Replacing residues in a nanobody against an alcohol dehydrogenase

The target is an alcohol dehydrogenase from Actinomycetes, and the chain shown may be only one domain of it. Enzymes of this family interconvert alcohols with aldehydes or ketones. The binder is a nanobody, a single antibody domain that makes its contacts mainly through three loops, CDR1, CDR2 and CDR3.

Target sequence: MGGNERAPGPDWQILGDHVPGTYAEYVRVPVECVFPKPAALSWAEAASLPLVGLTTYRALFSRAGLRKGESLLVLGAGGGVATMAVRLASGVGCPVWVTSSAAHKIEAARSLGAAGGVSYRDPAWPEAARALSPDGTGFDVVLDPVGTWEGALHAVRPGGRVVVLGSAAAERAELDVRRFYFGQFDLLGTTMGSPADFAALFELIGRFGIAAPPVGKEFPLEDAAAAHRHLESGDGFGKVILRM
Starting nanobody sequence: QVQLVESGGGLVQAGGSLRLACIASGRTSSITQTAWFRQAPGKEREFVAAIFSNGRGTYYGESVKGRFTISRDNAKNTVYLQMNRLKPEDTAVYFCAAHSVAYASGGNQEFYKFWGQGTQVTVSS

Co-folded model of the target and the binder:
């Protein structure tokens, strides 16, 4: 987890990817990765925070520099990053919009603090999103956790920032070079956050009274296959939790 | 819940004009997009026009472009459809529809959760 607000450290690693994961009742981890559970959170809420909270905090604040009053568009609703982004940004005082293929996911995002949403089933969705932005010129920040670059760049305002993480939609994207430099956009990559990001996340949550992402579904640990099938279906909203 | 009530329908001569109104009540602050659809006897429901709650996104069906104008008055929670140069083929029941979600095309009726009961427009030749 070493690194700073702008780049991963030289020996960056992810539990479950480079080192043993946490599908167990007890695990051994580096001491700098251990933080006290906040007393105000349930065990399920606390289990949802480390990866999703770190990733979202780094994307919005460490990389994009989101400030109170700036508008945010989150591409996709219902995932852990998306729901955390809505909570954090709306809690800080940012108008937040989401996209989704499903109207009920947009309505759920509104209950978490989003101002509204746009369906991306229509290929003209970026123009609709831009028209719905507070001044009609696009969003200050677009968070793209799925890798749909072209649409994101059409929804962000001139001089705005797009933060990209994950490649679920595509591993490669085309970029209109002329549109990019005339728009003076920032296109920012990011990964999981640092211990400094996690400390800052907790400070932010405490200062603004921000709730954890919703727990969507819990499975017993022994039923991990059912949990994976649920994730693969794409029908859920909120975090999927394995409980002991 | 949101309730929608249409008004302004009636009989008009070809070439004439009518102005339809859709008045929303209930939890109207959740409305992001309002649309007009129409259905002639024996035909499928057809998209007419849509508008975003902030007034910036307007969309029109091909058969009405240039003749119909959609607009809104947020103080009255009302969406209007100004219909000019009416033709006999514009004869239909006109329905107001609304949703909390924005759709760029505006035209897919399955996206709209709340519907009015409709108002009849008849254009005589």
């Amino acid at each position: 987890m070493g690194g700073n607000e702008r780049a991963p450290g030289p020996d960056w690693q992810i539990l479950g990817d480079h080192v043993p994961g946490t599908y167990a009742e007890y695990v051994r981890v580096p001491v700098e990765c251990v933080f006290p559970k906040p007393a105000a959170l349930s065990w399920a809420e606390a289990a949802s925070l480390p990866l999703v909270g770190l990733t979202t905090y780094r994307a919005l604040f460490s990389r994009a520099g989101l400030r109170k009053g700036e508008s945010l568009l989150v591409l996709g609703a219902g995932g852990g990053v998306a729901t955390m982004a809505v909570r954090l940004a709306s809690g800080v005082g940012c108008p937040v919009w989401v996209t989704s293929s499903a109207a009920h996911k947009i309505e759920a995002a509104r209950s978490l603090g989003a101002a509204g949403g746009v369906s991306y089933r229509d290929p003209a969705w970026p123009e609709a999103a831009r028209a719905l932005s507070p001044d009609g010129t696009g969003f200050d920040v677009v968070l793209d956790p799925v890798g749909t670059w072209e649409g994101a760049l059409h929804a962000v305002r001139p001089g705005g920032r797009v933060v990209v993480l994950g490649s679920a939609a595509a591993e490669r994207a085309e970029l209109d070079v002329r549109r990019f430099y005339f728009g003076q956009f920032d296109l920012l990559g990011t990964t999981m956050g640092s211990p400094a990001d996690f400390a800052a996340l907790f400070e932010l949550i405490g200062r603004f009274g921000i709730a954890a992402p919703p727990v969507g579904k819990e499975f017993p640990l022994e039923d991990a296959a059912a949990a994976h099938r649920h994730l693969e279906s794409g029908d859920g909203f909120g975090k999927v939790i394995l409980r002991m | 819940q949101v309730q929608l009530v249409e008004s302004g329908g009636g009989l008009v001569q070809a070439g004439g004009s009518l102005r339809l109104a859709c008045i929303a009540s209930g939890r109207t602050s959740s409305i992001t997009q309002t649309a007009w659809f129409r259905q002639a006897p024996g035909k499928e429901r057809e998209f007419v026009a849509a508008i975003f709650s902030n007034g910036r996104g307007t969309y029109y069906g091909e058969s009405v472009k240039g003749r119909f104008t959609i607009s809104r008055d947020n103080a009255k929670n009302t969406v209007y459809l100004q219909m000019n140069r009416l033709k006999p083929e514009d004869t239909a029941v006109y329905f107001c529809a609304a949703h909390s979600v924005a759709y760029a095309s505006g035209g897919n009726q399955e996206f709209y959760k709340f519907w009015g009961q409709g108002t009849q427009v008849t254009v005589s030749s």

Residues were numbered sequentially along each chain as shown, not by an antibody scheme. Structures and outcomes alike were computed; nothing here was measured in a laboratory.

The site on the target combined nonpolar patches (A103 and I106; A128, A131 and L132) with charged residues (E107, R110, R121, D122, D135) and an exposed strand, G117 to S119. In the starting model, CDR2 of the binder lay over the second patch through F52, while its R56 reached A131, D135 and G136. In CDR3, S100 hydrogen-bonded target E107, V101 sat against A103 and I106, A102 paired backbone to backbone with G117 and S119, and S105 held D122. Each trial below was compared with the baseline, the best design so far.

1. The first trial combined two replacements, Y59->E in CDR2 and V101->P in CDR3. The double variant was predicted to lose a great deal of affinity for the target, so the baseline stayed as it was. In the baseline, binder Y59 only grazed target A128, whereas V101 was in nonpolar contact with A103 and I106. No reliable pose was obtained for the variant, so its new contacts cannot be read. Proline restricts the backbone, which may have disturbed CDR3, but the two replacements were not separated.

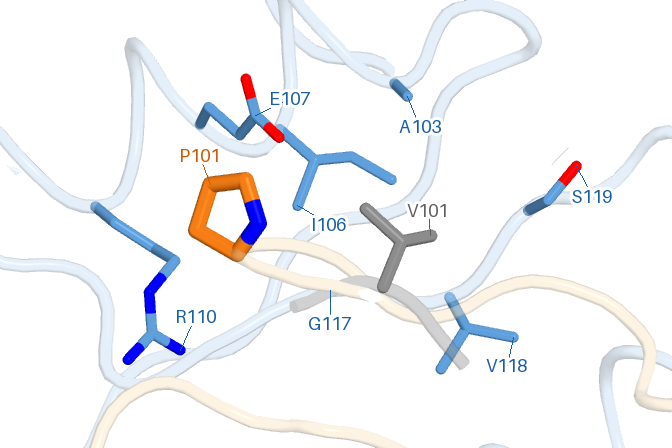
Close-up of V101->P laid onto the earlier design's pose, with the old side chain gray, the new one orange and target residues, including A103 and I106, blue. Dashes in these pictures mark polar contacts in a single prediction; the text goes by what most predictions agree on, which may be fewer bonds.

2. The second trial paired H99->R with V101->I, both in CDR3. Following these replacements, the complex with the target was predicted to be less stable, and the baseline was kept. Binder H99 had made only slight contact with target A103 and E107, while V101 filled the space beside A103 and I106. Isoleucine is nonpolar like valine but larger, so a tight fit is one possible explanation. The model gave no dependable pose, and the share of each replacement is unknown.

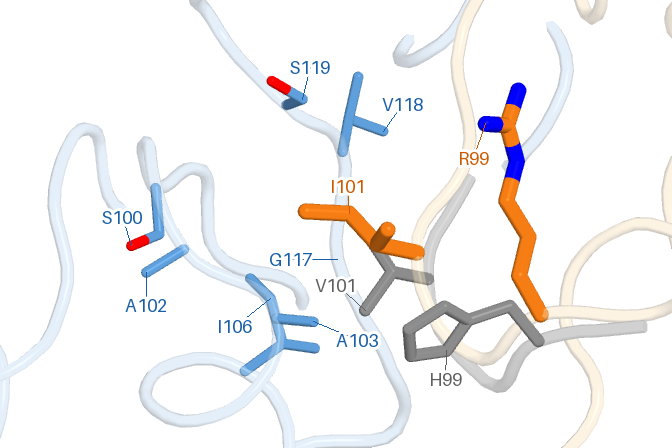
Close-up of H99->R and V101->I, with target residues including A103, I106 and S119.

3. The third trial made S100->A and K113->H, again in CDR3. Together they were predicted to be strongly detrimental to binding the target, relative to the baseline, which was retained. The side chain of binder S100 had hydrogen-bonded target E107; K113 had no lasting contact with the target. Alanine cannot make a side-chain hydrogen bond, so losing the link to E107 probably contributed. That remains an inference, because the variant's pose was uncertain and K113 changed as well.

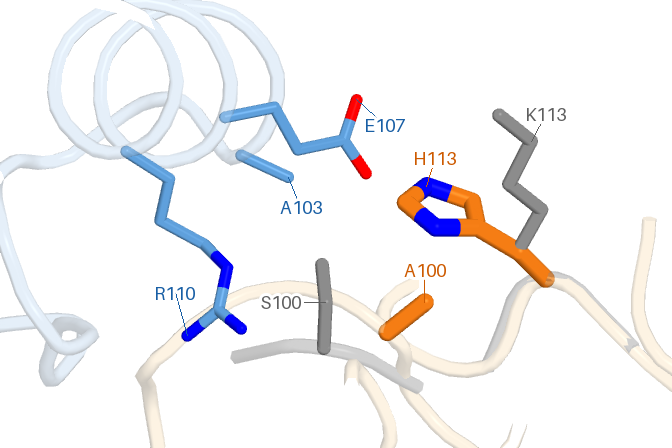
Close-up of S100->A and K113->H laid onto the earlier design's pose, with target residues A103, E107 and R110.

4. The fourth trial tested R56->G in CDR2 alone. According to the structural model, it decreased binding to the target, and the baseline was unchanged. Binder R56 had lain against target A131, D135 and G136; G56 kept only a faint contact with A131. N54 gained a side-chain hydrogen bond to the backbone of target L132, which evidently did not compensate in the prediction. Glycine has no side chain with which to cover this edge of the site, the likely reason for the loss.

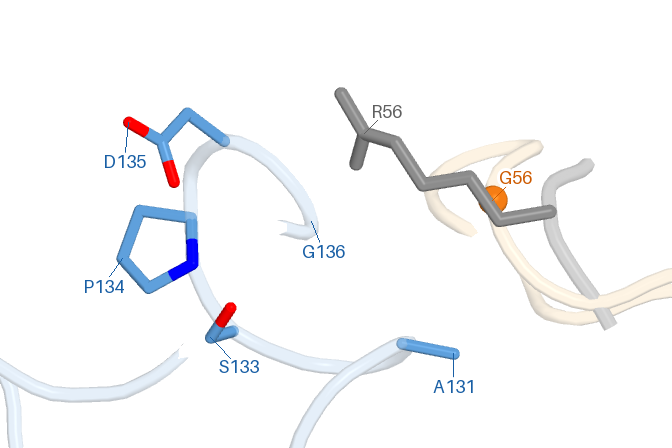
Close-up of R56->G, with target residues A131, S133, P134, D135 and G136.

5. The fifth trial tested S30->W in CDR1. The variant was predicted to gain affinity for the target, and it became the new baseline. Binder S30 had merely brushed target R110. In the new model, the backbones of both W30 and its neighbor S29 hydrogen-bonded R110. Those bonds do not involve the tryptophan side chain, so they do not show directly what it added; a plausible inference is that its large aromatic ring covered more of the target near R110.

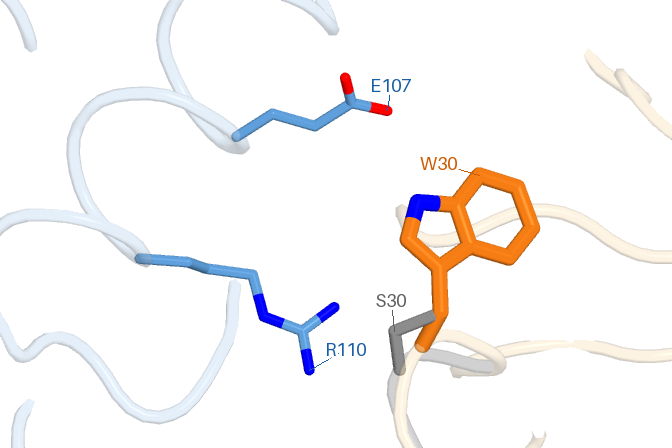
Close-up of S30->W, with target residues E107 and R110.

6. The sixth trial made H99->S and A104->I in CDR3, on top of W30. Following them, the complex with the target was predicted to be more stable, and both replacements were carried into the baseline. S99 gave up the slight contacts of H99. Residue 104 had touched target D122 and A124 as alanine; as isoleucine it lay against A124, E127 and A128, with its backbone hydrogen-bonded to D122. Elsewhere, binder T32 gained a hydrogen bond to R110, and F111 now touched S119. The larger nonpolar side chain of I104 probably helped, although the trial did not isolate it from H99->S.

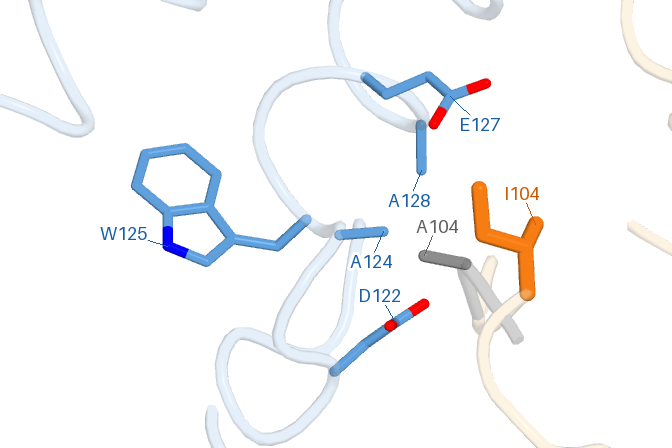
Close-up of A104->I, with target residues D122, A124, W125, E127 and A128.

7. The seventh trial combined A102->L and S105->R in CDR3. The pair was predicted to be strongly detrimental to binding the target, so the baseline stood. Binder A102 had paired through its backbone with target G117 and S119 while its small side chain met V118 and L132. S105 had hydrogen-bonded D122 through both backbone and side chain. Both new side chains are much larger, and crowding is a reasonable suspicion, but without a trustworthy pose neither can be singled out.

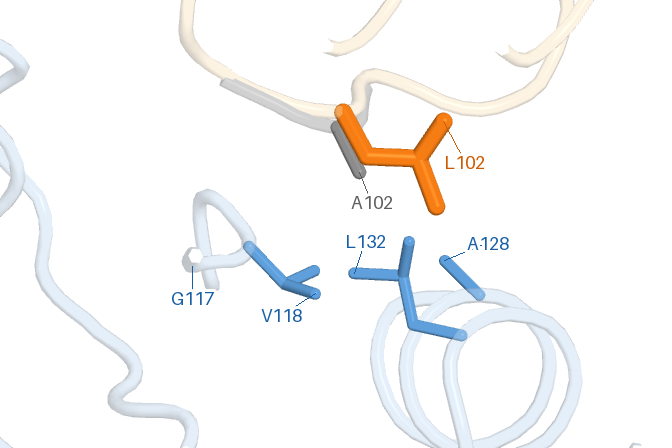
Close-up of A102->L, with target residues G117, V118, A128 and L132.

8. The eighth trial tested A102->E by itself. According to the structural model, it sharply decreased binding to the target, and the baseline was not replaced. The starting contacts at this position were those just described: backbone pairing with the target strand, and a small side chain against V118 and L132. The variant's pose could not be modelled with confidence. Glutamate is both larger than alanine and charged, a poor match for those two nonpolar neighbors.

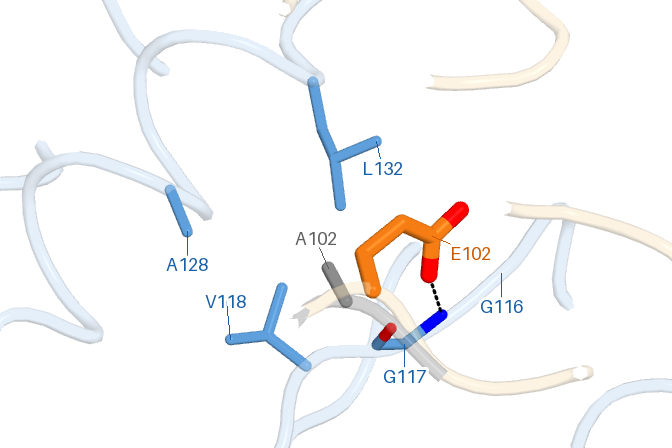
Close-up of A102->E, with target residues G116, G117, V118, A128 and L132.

9. The ninth trial joined Y59->L in CDR2 to S105->N in CDR3. The double variant was predicted to lose affinity for the target, and the baseline remained. Y59 had only skimmed target E127, A128 and A131, and L59 had no lasting contact. The hydrogen bonds from S105 to D122 disappeared, leaving N105 with slight contacts to D122 and A124. W30 also lost its backbone bond to R110, and A102 lost its contact with V118 and its backbone bond to S119. Asparagine is polar like serine but larger, so size may have mattered at 105; the effect of Y59->L was not separated.

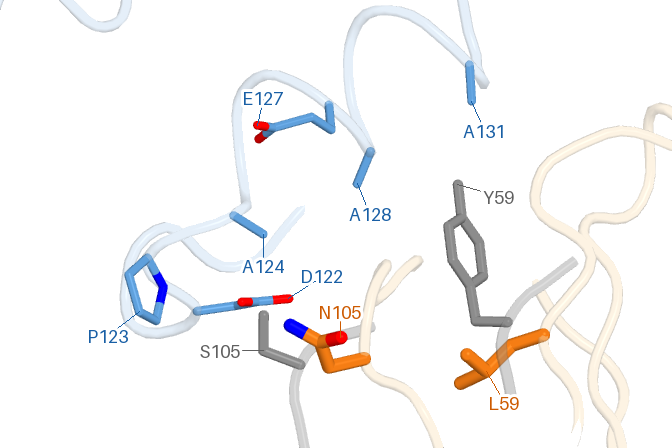
Close-up of Y59->L and S105->N, with target residues including D122, A124, E127 and A128.

10. The tenth trial tested Y103->K in CDR3. Following this replacement, the complex with the target was predicted to be far less stable, and the baseline was kept. Binder Y103 had lain against target S119, R121 and D122; K103 retained only D122. Contacts farther away also went: R56 with the backbone of S133, A102 with V118, and F111 with S119. Lysine and target R121 are both positively charged, so repulsion may have added to the loss of the aromatic ring.

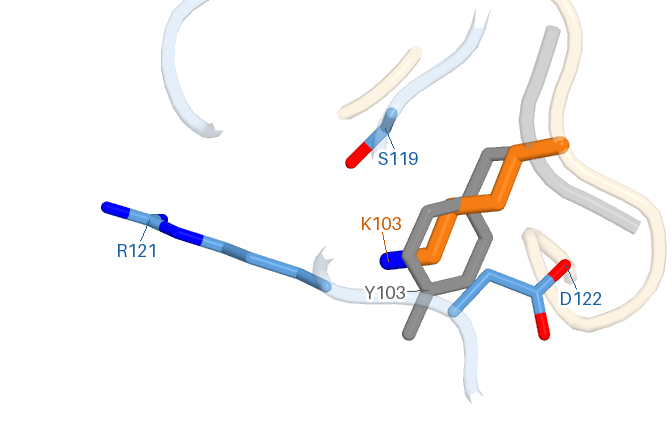
Close-up of Y103->K, with target residues S119, R121 and D122.

11. The eleventh trial paired T32->M in CDR1 with A102->Y in CDR3. Relative to the baseline, which did not change, the pair was predicted to be strongly detrimental to binding the target. M32 still touched target R110 but lost the hydrogen bond that T32 had made. Y102 kept its contacts with V118 and L132 and its backbone pairing with G117, but not with S119, and V101 lost S119 too. Tyrosine's bulk may have shifted the loop, though the trial cannot apportion the loss.

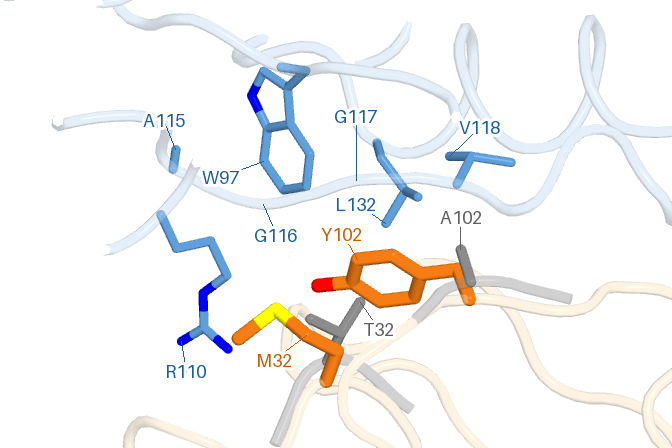
Close-up of T32->M and A102->Y, with target residues including R110, G117, V118 and L132.

12. The twelfth trial tested F52->R in CDR2. According to the structural model, it greatly decreased binding to the target, leaving the baseline in place. Binder F52 had rested its aromatic ring on target A128, A131 and L132. No confident pose emerged for R52, but placing a positive charge against this nonpolar patch is the probable cause.

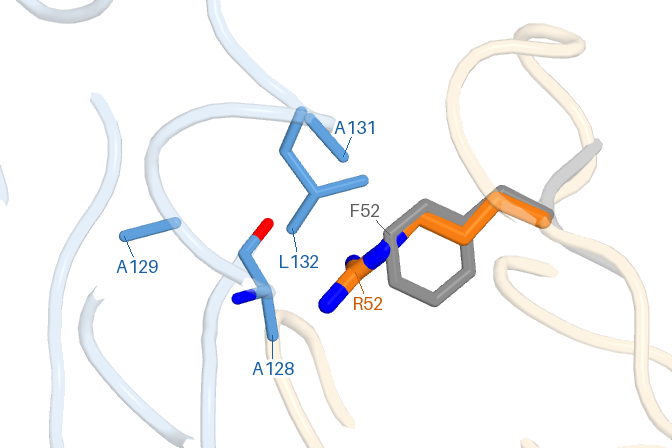
Close-up of F52->R laid onto the earlier design's pose, with target residues A128, A129, A131 and L132.

13. The thirteenth trial tested S105->D in CDR3. The variant was predicted to lose a great deal of affinity for the target, and the baseline was retained. Both hydrogen bonds from S105 to D122 vanished, and D105 only grazed that residue. N54 gained a bond to the backbone of L132, while W30 lost its bond to E107, R56 its bond to the backbone of S133, and Y103 its contact with R121. Aspartate and target D122 are both negatively charged, so repulsion is the likely explanation.

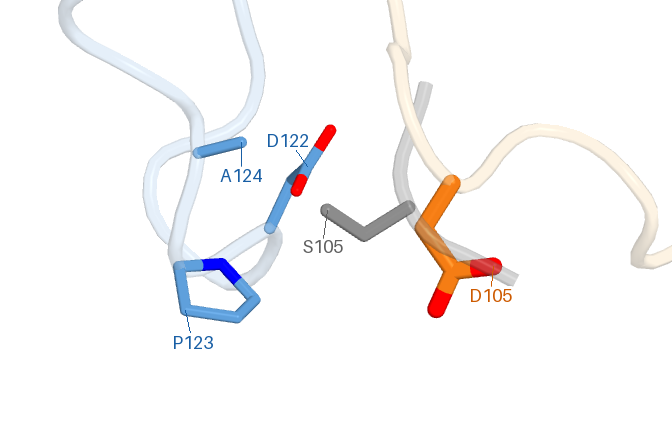
Close-up of S105->D, with target residues D122, P123 and A124.

14. The fourteenth trial tested S105->F. Following it, the complex with the target was predicted to be far less stable, and the baseline was not replaced. F105 found new contacts with target P123 and A124 but lost both hydrogen bonds to D122. T32 gained contact with W97, whereas R56 lost the backbone of S133, S100 its packing against E107, and A102 its contact with L132. Phenylalanine's side chain cannot hydrogen-bond, and its nonpolar contacts apparently did not make up for that.

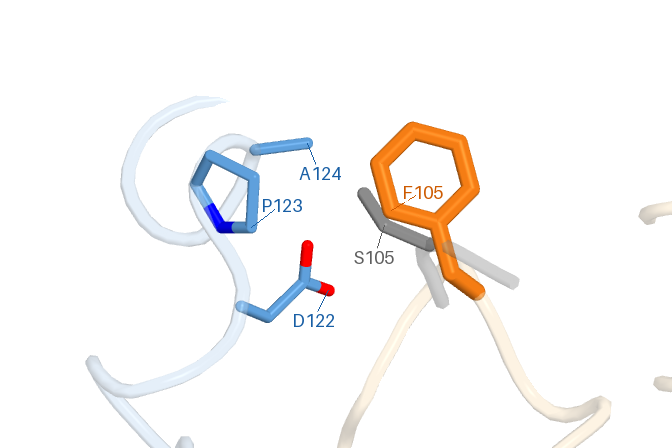
Close-up of S105->F, with target residues D122, P123 and A124.

The best design overall was therefore the baseline set in the sixth trial, carrying S30->W, H99->S and A104->I. It was predicted to bind far better than the starting design, although confidence in its modelled interface was only moderate.

Final nanobody sequence: QVQLVESGGGLVQAGGSLRLACIASGRTSWITQTAWFRQAPGKEREFVAAIFSNGRGTYYGESVKGRFTISRDNAKNTVYLQMNRLKPEDTAVYFCAASSVAYISGGNQEFYKFWGQGTQVTVSS

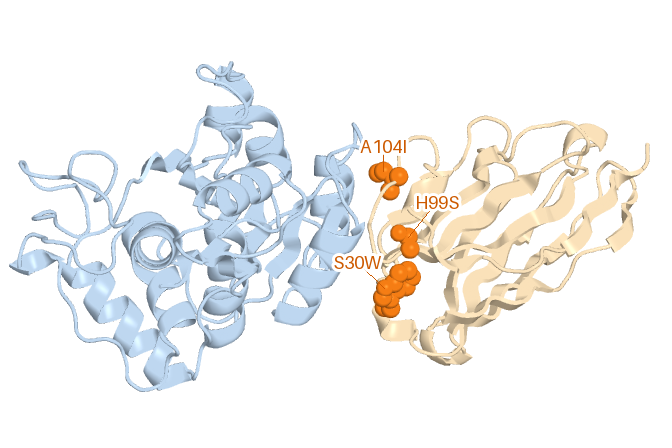
The whole final complex, with the target pale blue, the binder pale orange and the side chains at W30, S99 and I104 shown as orange spheres.

What this target wants from a binder, as far as the predictions go, is a close match to each part of its surface. They favor an aromatic residue at 52 over the nonpolar patch of A128, A131 and L132, and arginine rather than glycine at 56, beside D135 and G136. They favor tryptophan at 30, near E107 and R110. At 102 they favor a small side chain: glutamate alone was costly, and leucine and tyrosine were costly in combinations. At 105 they favor serine, whose small polar side chain and backbone both bond D122; aspartate and phenylalanine failed alone, arginine and asparagine only in pairs. Tyrosine at 103 is preferred to lysine beside R121.

Other lessons are less certain. Isoleucine at 104, near A124, E127 and A128, looks favorable but arrived together with S99. Keeping S100 opposite E107, V101 beside A103 and I106, and T32 near R110 is sensible, yet those positions were changed only alongside others. The predictions advise against charge in the nonpolar patches, bulk at 102, and a negative charge facing D122.